# Reading a nanobody interface on a TetR family regulator

The starting nanobody lies across a mostly helical face of a TetR family transcriptional regulator.

Target: MARPRQFDEERAVDAAMRAFWLAGYEATSTQALCEATGLGRSSIYNTFTSKHDLFERALRRYMTAKNATTFELLDSDLDAKAKMRALLWQVVDAPEADPLGCLVVNSMVELAPHDPEVAATLREDQRRRLAALRDALESGRRAGEIDDRKSADELAHFMNATIAGMRVAARGGASRAALAAIAGTALDAL

Starting nanobody: QVQLVESGGGLVQAGGSLRLSCAASGYTYNIIRIGWFRQAPGKEREGVAAMIIYDGKTLYADSVKGRFTISRDKGKNTVYLQMDSLKPEDTATYYCAALYFTGSDGIKEQWGQGTQVTVSS

The two are predicted to dock like this:
């Protein structure tokens, strides 16, 4: 079977991204990928080489898309606390239940301890995200918007970890009220 | 939630043109990809054109390349499908679909209700 055209290839990556997001890497079978993408097994391997390469492609697409929206917010004219509130409240304001979770956080938990290639991909993504957070927080510190007792780097790590933890809590069924309490506490620490 | 409303369908002679619109509302800043699919009676739904929001990359099915153009009006959260040199084979219900992030970074796909395009010879 010939390699699918570019439109169908990009759509297949999106379908795989959703499949991996729902079930995780290990639990997503080749059959599930065939069903999700509409491609036969040989087409998947001819186009993407392996399940692992398709996963890396899907993970990078997820990260690129998510970073674009996050970086646009962090580069906006909002003050620093408004930026952090918007990030935190994205998790609080999410519709309930289905579907839940962050592919980046889930992959970090599932794969990073034993998959060096995925771990490196996740570390580079984290480095970029922390730098964007640090820059927004430092601007806020210089403008007097953020408490200056902690460095912007320390606050960026705190915010990144808090948002990731809130996404895990949401996946575990945390109520809107519990997520709002976490978000409010995080804002108070700035 | 993203909501999608299509418009601009109708009856047109072969060789003619139509412009479809898809108005998006809700959490539109979280859209990853938005595009057009079509389904003719008795056939499976197929992709027509799509745009990747964060870099503006456009994708087209081979059957419409050179005839159809997808574009976006950032100010109005509206995506357009300009359809030129229409053929009877383009007759279908056209659907807008968007892939987007939920607030907890999940992935969801939303579909519009569809708009009919009929190309007569």
């Amino acid at each position: 079977m010939a390699r699918p055209r570019q439109f169908d290839e990009e759509r297949a990556v999106d379908a795989a991204m959703r499949a991996f997001w729902l079930a995780g890497y290990e639990a997503t079978s080749t059959q599930a990928l065939c069903e999700a993408t509409g491609l036969g097994r040989s087409s998947i391997y001819n186009t993407f080489t392996s399940k692992h390469d398709l996963f890396e492609r899907a993970l990078r697409r997820y990260m690129t898309a998510k970073n674009a929206t996050t970086f646009e917010l962090l580069d906006s004219d909002l003050d620093a606390k408004a930026k952090m509130r918007a990030l935190l409240w994205q998790v609080v304001d999410a519709p309930e239940a289905d579907p839940l979770g962050c592919l980046v956080v889930n992959s970090m938990v599932e794969l990073a301890p034993h998959d060096p290639e995925v771990a490196a991909t996740l570390r580079e993504d984290q480095r970029r995200r922390l730098a964007a957070l640090r820059d927004a927080l430092e601007s806020g510190r210089r403008a007097g918007e953020i408490d200056d007792r902690k460095s912007a780097d320390e606050l960026a790590h705190f915010m990144n970890a808090t948002i990731a933890g809130m996404r895990v809590a949401a996946r575990g069924g945390a109520s809107r009220a519990a997520l709002a309490a976490i978000a409010g506490t995080a804002l108070d620490a700035l | 939630q993203v909501q999608l409303v299509e418009s601009g369908g109708g009856l047109v002679q072969a060789g003619g043109s139509l412009r479809l619109s898809c108005a998006a509302s809700g959490y539109t800043y979280n859209i990853i990809r938005i595009g057009w699919f079509r389904q003719a009676p008795g056939k499976e739904r197929e992709g027509v054109a799509a745009m990747i929001i964060y870099d503006g990359k456009t994708l087209y099915a081979d059957s419409v390349k050179g005839r159809f153009t997808i574009s976006r009006d950032k100010g109005k959260n509206t995506v357009y499908l300009q359809m030129d040199s229409l053929k009877p084979e383009d007759t279908a219900t056209y659907y807008c679909a968007a892939l987007y992030f939920t607030g907890s970074d999940g992935i969801k796909e939303q579909w519009g209700q569809g708009t009919q395009v009929t190309v007569s010879s």

Its CDR1, CDR2 and framework meet the target's Phe7, Glu10, Arg11, Asp14 and Ala65, while CDR3 reaches Met17, Trp21, Tyr62, Lys66 and Arg167. Numbering runs sequentially along each chain and follows no antibody scheme.

All structures and binding outcomes here are computed, and none has been checked by experiment. Each mutant is compared with the template, the best design so far. Mutated residues belong to the nanobody, and the residues they touch belong to the target.

## p.Ile52Glu

Ile52 in CDR2 only grazes Arg61, so what happens with an acid there? Predicted affinity falls steeply. Glu52 forms a salt bridge with Arg61 but also sits near Glu10, which loses its bridge to the nanobody's Lys57. Repulsion between the acids probably outweighs the new pairing.

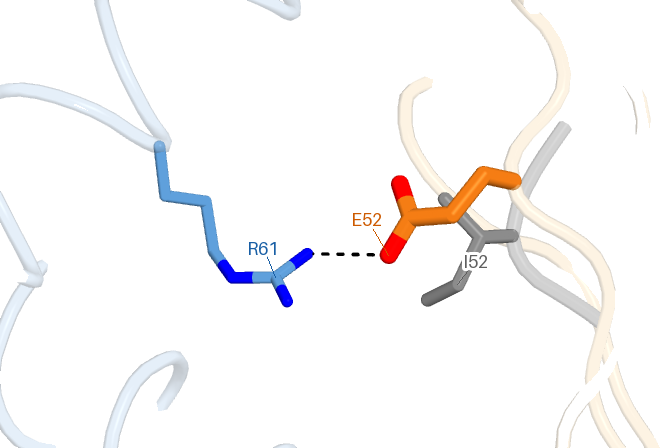
p.Ile52Glu beside Arg61, with the old side chain gray, the new one orange and target residues blue. These views use one predicted model apiece and draw its polar contacts as dashes; some don't hold up in repeat predictions, and the text doesn't count them.

## p.Leu99Phe and p.Ser104Ile

In CDR3, Leu99 rests on Asp14, and Ser104 brushes Gln90, Ala94 and their neighbors. How do larger, hydrophobic replacements fare? The pair brings a large predicted loss. No reliable pose emerges, leaving no contacts to explain it.

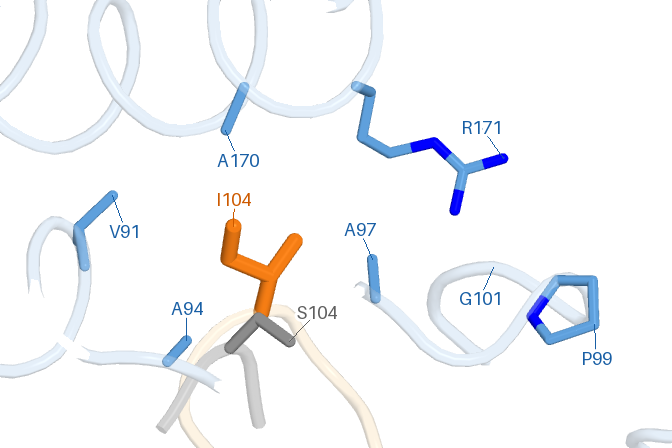
p.Ser104Ile near Val91, Ala94 and Pro99.

## p.Ser104Ile and p.Ile107Val

What if the same change at 104 accompanies a trim of Ile107, which lies against Met17, Trp21 and Tyr62? This is computed to be favorable, and the mutant becomes the template. Ile104 packs against Gln90, Val91 and Ala94, and its backbone hydrogen-bonds to Lys66. Val107 contacts Met17, Arg18 and Tyr62. Better packing may explain the result, though neither mutation can be credited alone.

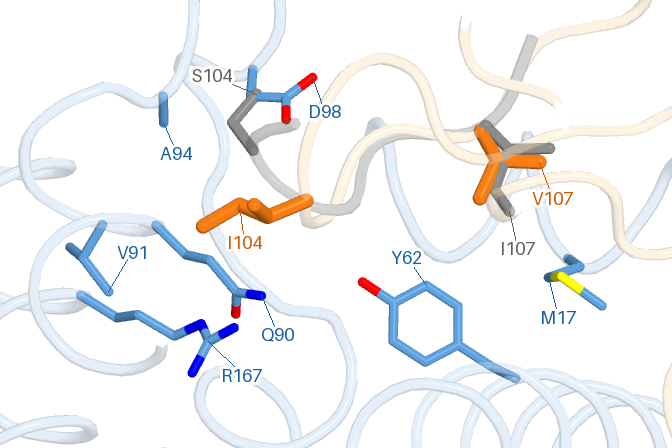
p.Ser104Ile and p.Ile107Val overlaid on the earlier binder, with Met17, Tyr62, Val91 and Ala94.

## p.Phe101Gln, p.Thr102Arg and p.Ile104Tyr

Phe101 sits against Tyr62, Ala65 and Lys66, Thr102 skims Pro95 and Asp98, and Ile104 meets Val91 and Ala94. What does a more polar loop do? Predicted affinity drops sharply, and the pose becomes uncertain. Lost packing or added bulk could be responsible, but the mutations cannot be separated.

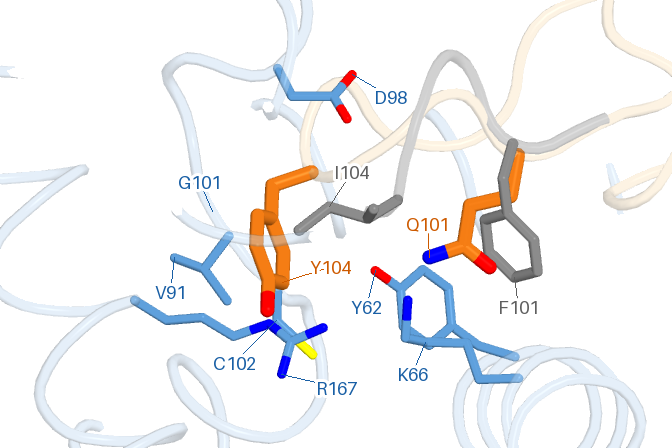
p.Ile104Tyr and p.Phe101Gln laid onto the template's pose, near Tyr62, Lys66 and Val91.

## p.Arg33Thr

Arg33 in CDR1 forms a salt bridge with Asp14 and lies close to Arg11. How does a short, neutral residue compare? It yields a predicted gain and is carried forward. Thr33 hydrogen-bonds to Asp14, and the nanobody's Leu99 now reaches Met17. Threonine probably satisfies the acid while sparing the repulsion from Arg11.

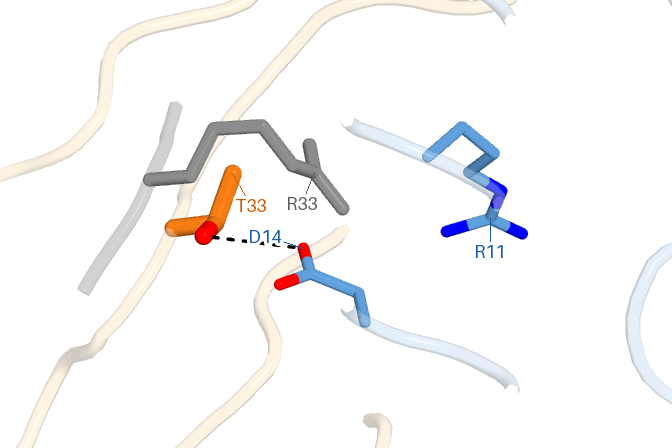
p.Arg33Thr with Arg11 and Asp14.

## p.Tyr54Arg

Tyr54 in CDR2 covers Arg61, Thr64 and Ala65. Does arginine suit that spot? It is computed to be strongly unfavorable, with no dependable pose. A flexible positive side chain may be a poor substitute for a ring so near Arg61.

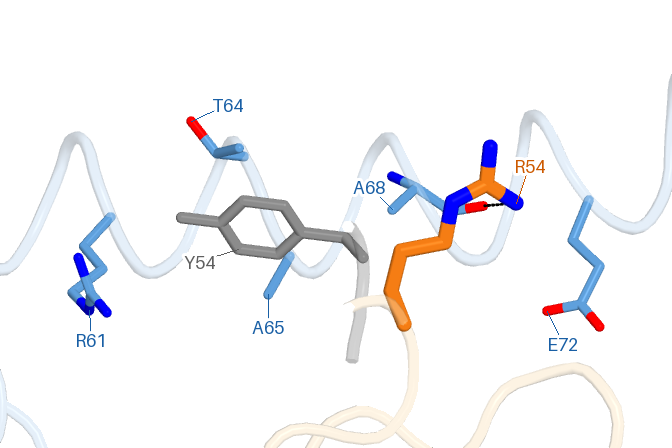
p.Tyr54Arg near Arg61, Thr64 and Ala65.

## p.Asp105Gly

Asp105 in CDR3 forms salt bridges with Lys66 and Arg167 and touches Gly101 and Cys102. What follows when its side chain goes? Predicted affinity falls. Gly105 keeps the backbone hydrogen bond to Tyr62, but the bridges and packing vanish, suggesting that this basic patch favors an acid.

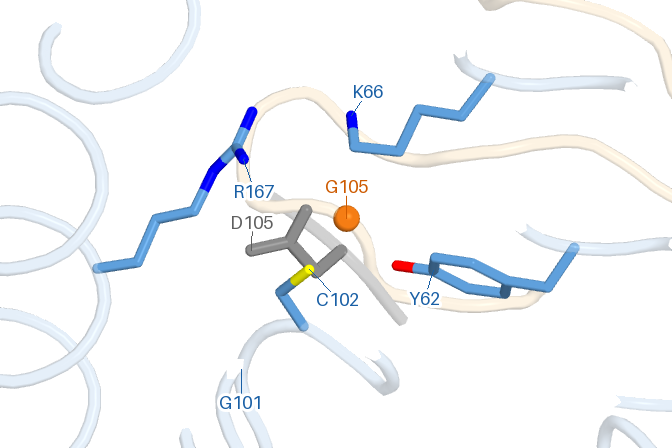
p.Asp105Gly with Tyr62, Lys66 and Arg167.

## p.Ile104Thr

Ile104 currently touches Ala94 and hydrogen-bonds to Lys66 through its backbone. What difference does threonine make? Predicted affinity hardly moves, so isoleucine stays. Thr104 keeps Ala94 and trades the Lys66 bond for one to Asp98, apparently an even exchange.

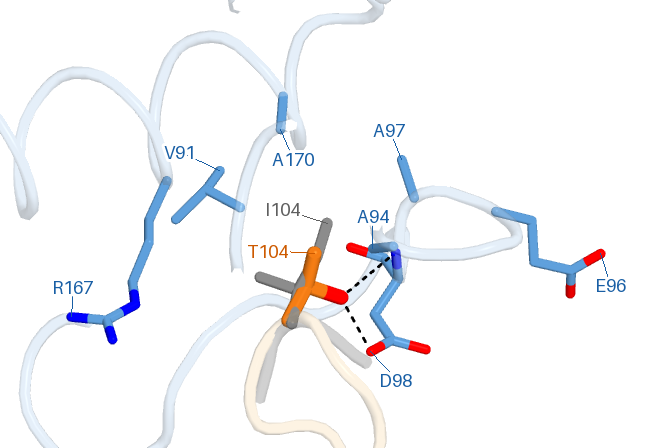
p.Ile104Thr near Ala94 and Asp98.

## p.Thr33Lys and p.Val107Tyr

Thr33 bonds to Asp14, while Val107 nestles among Met17, Arg18, Trp21 and Tyr62. How do lysine and tyrosine fit? The result is a large predicted loss, without a trustworthy pose. Lysine may revive the repulsion from Arg11, or tyrosine may crowd its pocket.

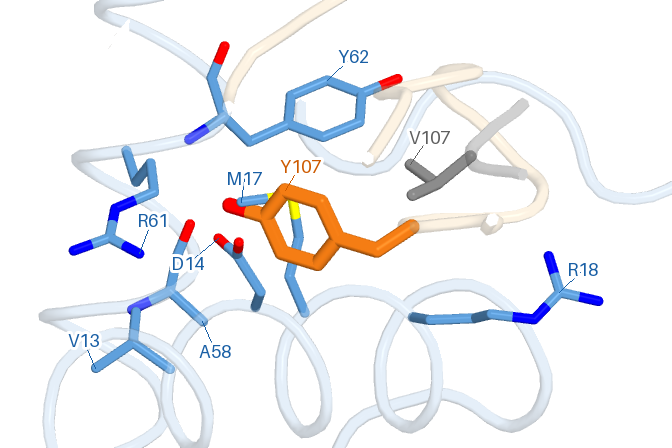
p.Val107Tyr laid onto the template's pose, among Met17, Arg18 and Tyr62.

## p.Tyr54Leu and p.Thr102Arg

Tyr54 lies on Arg61, Thr64 and Ala65, and Thr102 only just reaches Asp98. What about leucine and arginine, respectively? Predicted affinity plunges, and no pose is convincing. The missing ring could matter, but p.Thr102Arg also appeared in an earlier large predicted loss, so the cause stays open.

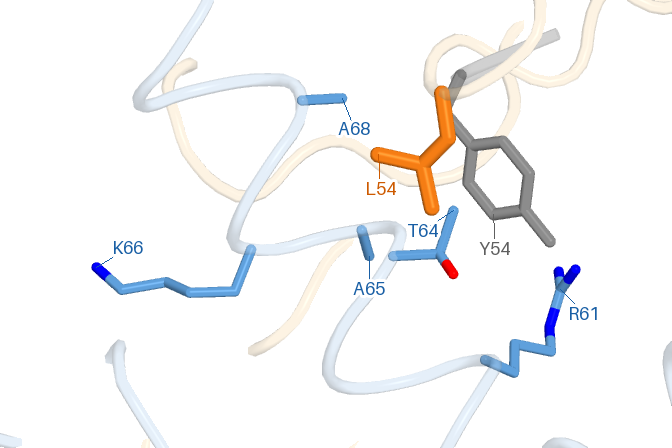
p.Tyr54Leu near Arg61, Thr64 and Ala65.

## p.Ala50Gly and p.Lys57Ile

In CDR2, Ala50 touches Phe7 and Lys57 pairs with Glu10. How much do these side chains matter? Predicted affinity is essentially unchanged, and the template stands. Gly50 scarcely meets Phe7, and Ile57 finds no lasting partner. New packing may compensate, as the nanobody's Asn30, Thr33 and Ile52 settle against Thr69, Asp14 and Glu10, respectively.

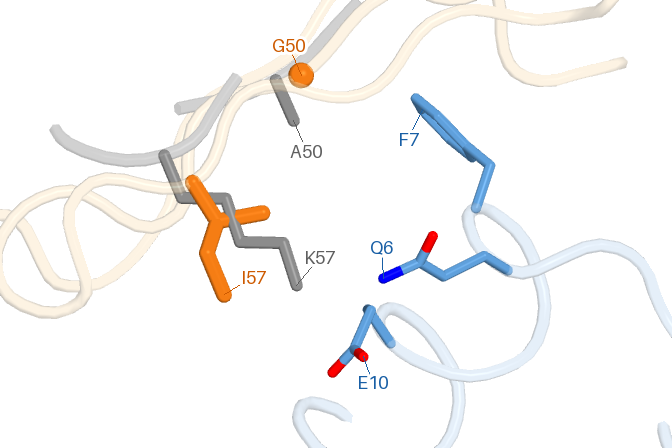
p.Ala50Gly and p.Lys57Ile with Gln6, Phe7 and Glu10.

## p.Val107Asp

Val107 packs among Met17, Trp21 and Tyr62, with its backbone bonded to Arg18. How does an acid do beside that arginine? The change is computed to be highly unfavorable, and no clear pose remains. Burying a charge in this largely hydrophobic pocket probably costs more than Arg18 could repay.

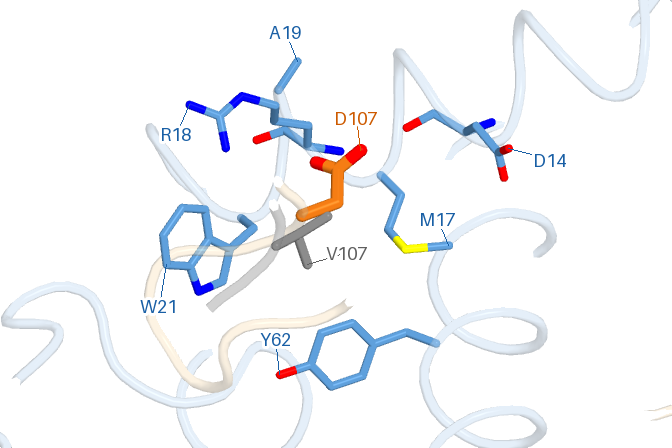
p.Val107Asp laid onto the template's pose, among Met17, Arg18, Trp21 and Tyr62.

## p.Ile104Glu

What does an acid do in place of Ile104, which contacts Ala94 and Lys66? There is no appreciable predicted change, and isoleucine is kept. Glu104 retains both contacts and adds a salt bridge to Arg167, while the nanobody's Asp105 stops packing against that arginine. The neighboring acids may be competing for one partner.

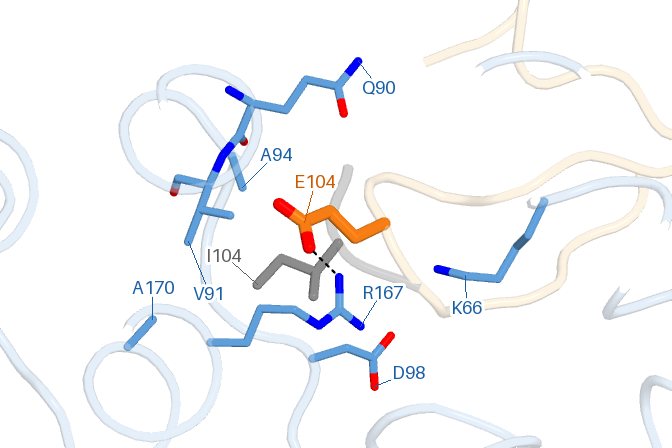
p.Ile104Glu near Lys66, Ala94 and Arg167.

## p.Tyr54His, p.Thr58Glu and p.Leu99Phe

Tyr54 covers Arg61, Thr64 and Ala65, Thr58 has no regular partner, and Leu99 meets Asp14 and Met17. What comes of changing them together? Predicted affinity rises, making this the template. His54 packs against Ala65 and Ala68, Phe99 extends its reach to Arg18, and Glu58 stays clear of the target.

The rings may fit their helices better, though no mutation is isolated. Both p.Leu99Phe and p.Ser104Ile are now present despite their earlier predicted loss, so their effect seems to depend on the surrounding sequence.

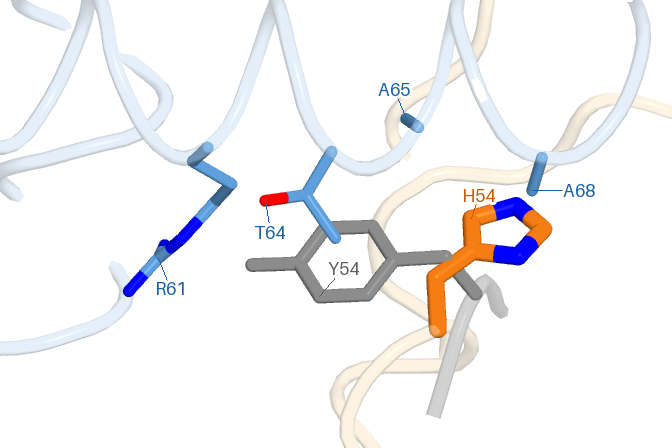
p.Tyr54His near Arg61, Ala65 and Ala68.

## p.Phe101Val

Phe101 still lies against Tyr62, Ala65 and Lys66. What does a smaller hydrophobic residue do here? A large predicted loss follows, and the pose is unresolved. Valine probably cannot span the surface the ring covers, a reading that also fits the earlier mutant containing glutamine.

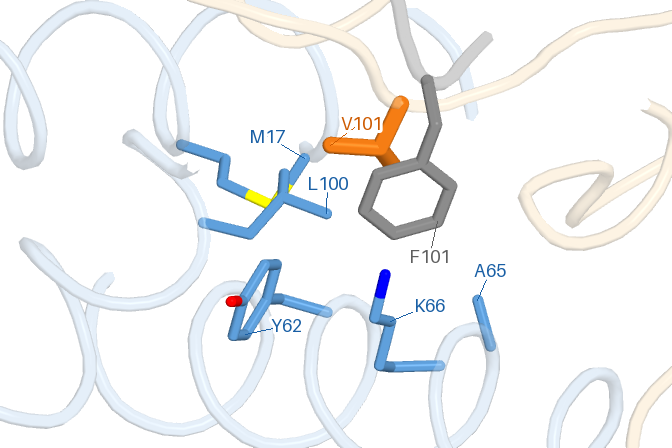
p.Phe101Val with Tyr62, Ala65 and Lys66.

## p.Ala50Tyr and p.Gly106Arg

Ala50 touches Phe7, and the backbone of Gly106 bonds to Asp98. How does the interface take two much larger residues? They are computed to be unfavorable. Tyr50 spreads over Phe7, Glu10, Arg11 and Asp14, and Arg106 meets Trp21 and Asp98. However, the nanobody's Thr102 and Gly103 lose their hydrogen bonds to Asp98, and its Phe99 leaves Met17. The added bulk may unsettle CDR3.

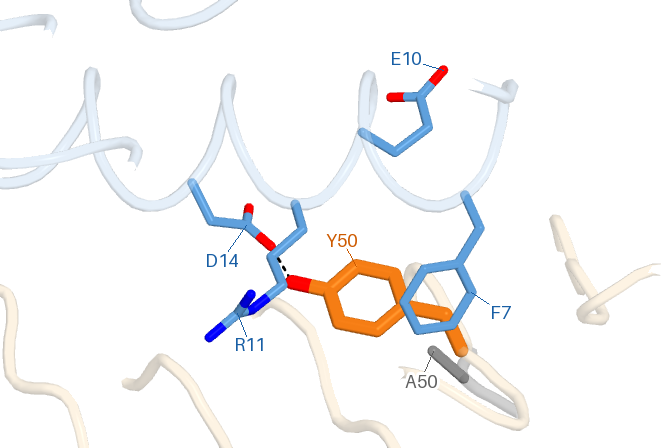
p.Ala50Tyr with Phe7, Glu10, Arg11 and Asp14.

## What this target wants

The best design carries p.Arg33Thr, p.Tyr54His, p.Thr58Glu, p.Leu99Phe, p.Ser104Ile and p.Ile107Val. Its modelled interface is confident, and its predicted affinity is far above the start's.

Final nanobody: QVQLVESGGGLVQAGGSLRLSCAASGYTYNIITIGWFRQAPGKEREGVAAMIIHDGKELYADSVKGRFTISRDKGKNTVYLQMDSLKPEDTATYYCAAFYFTGIDGVKEQWGQGTQVTVSS

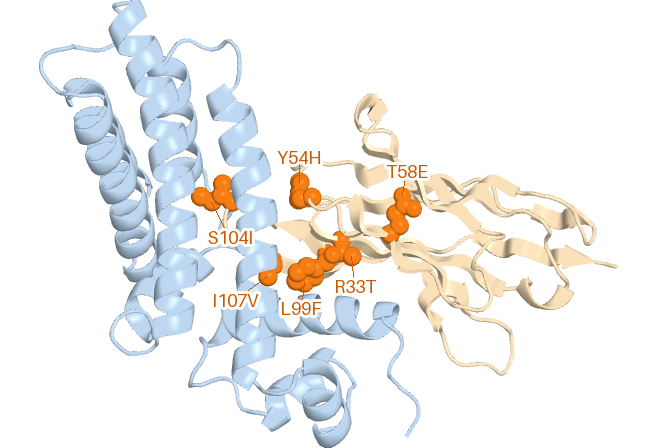
The final complex, with the target pale blue, the nanobody pale orange and side chains that differ from the start as orange spheres.

The predictions favor an interface carried by CDR3: an aromatic ring at 101 against the target's Tyr62, Ala65 and Lys66, an acid at 105 between its Lys66 and Arg167, and a compact hydrophobic residue at 107 beside its Met17 and Trp21. They also favor a short, neutral hydrogen-bonding residue at 33, facing the target's Asp14. Rings at 54 and 99 suit the best design, with less direct evidence, and position 104 accepts isoleucine, threonine or glutamate.

The predictions disfavor an acid at 52 or 107, arginine at 54 and valine at 101. Arginine at 102 and bulk at 50 or 106 are suspect, though never tested alone. On this surface of mixed charge, look at what surrounds a possible salt bridge before adding it.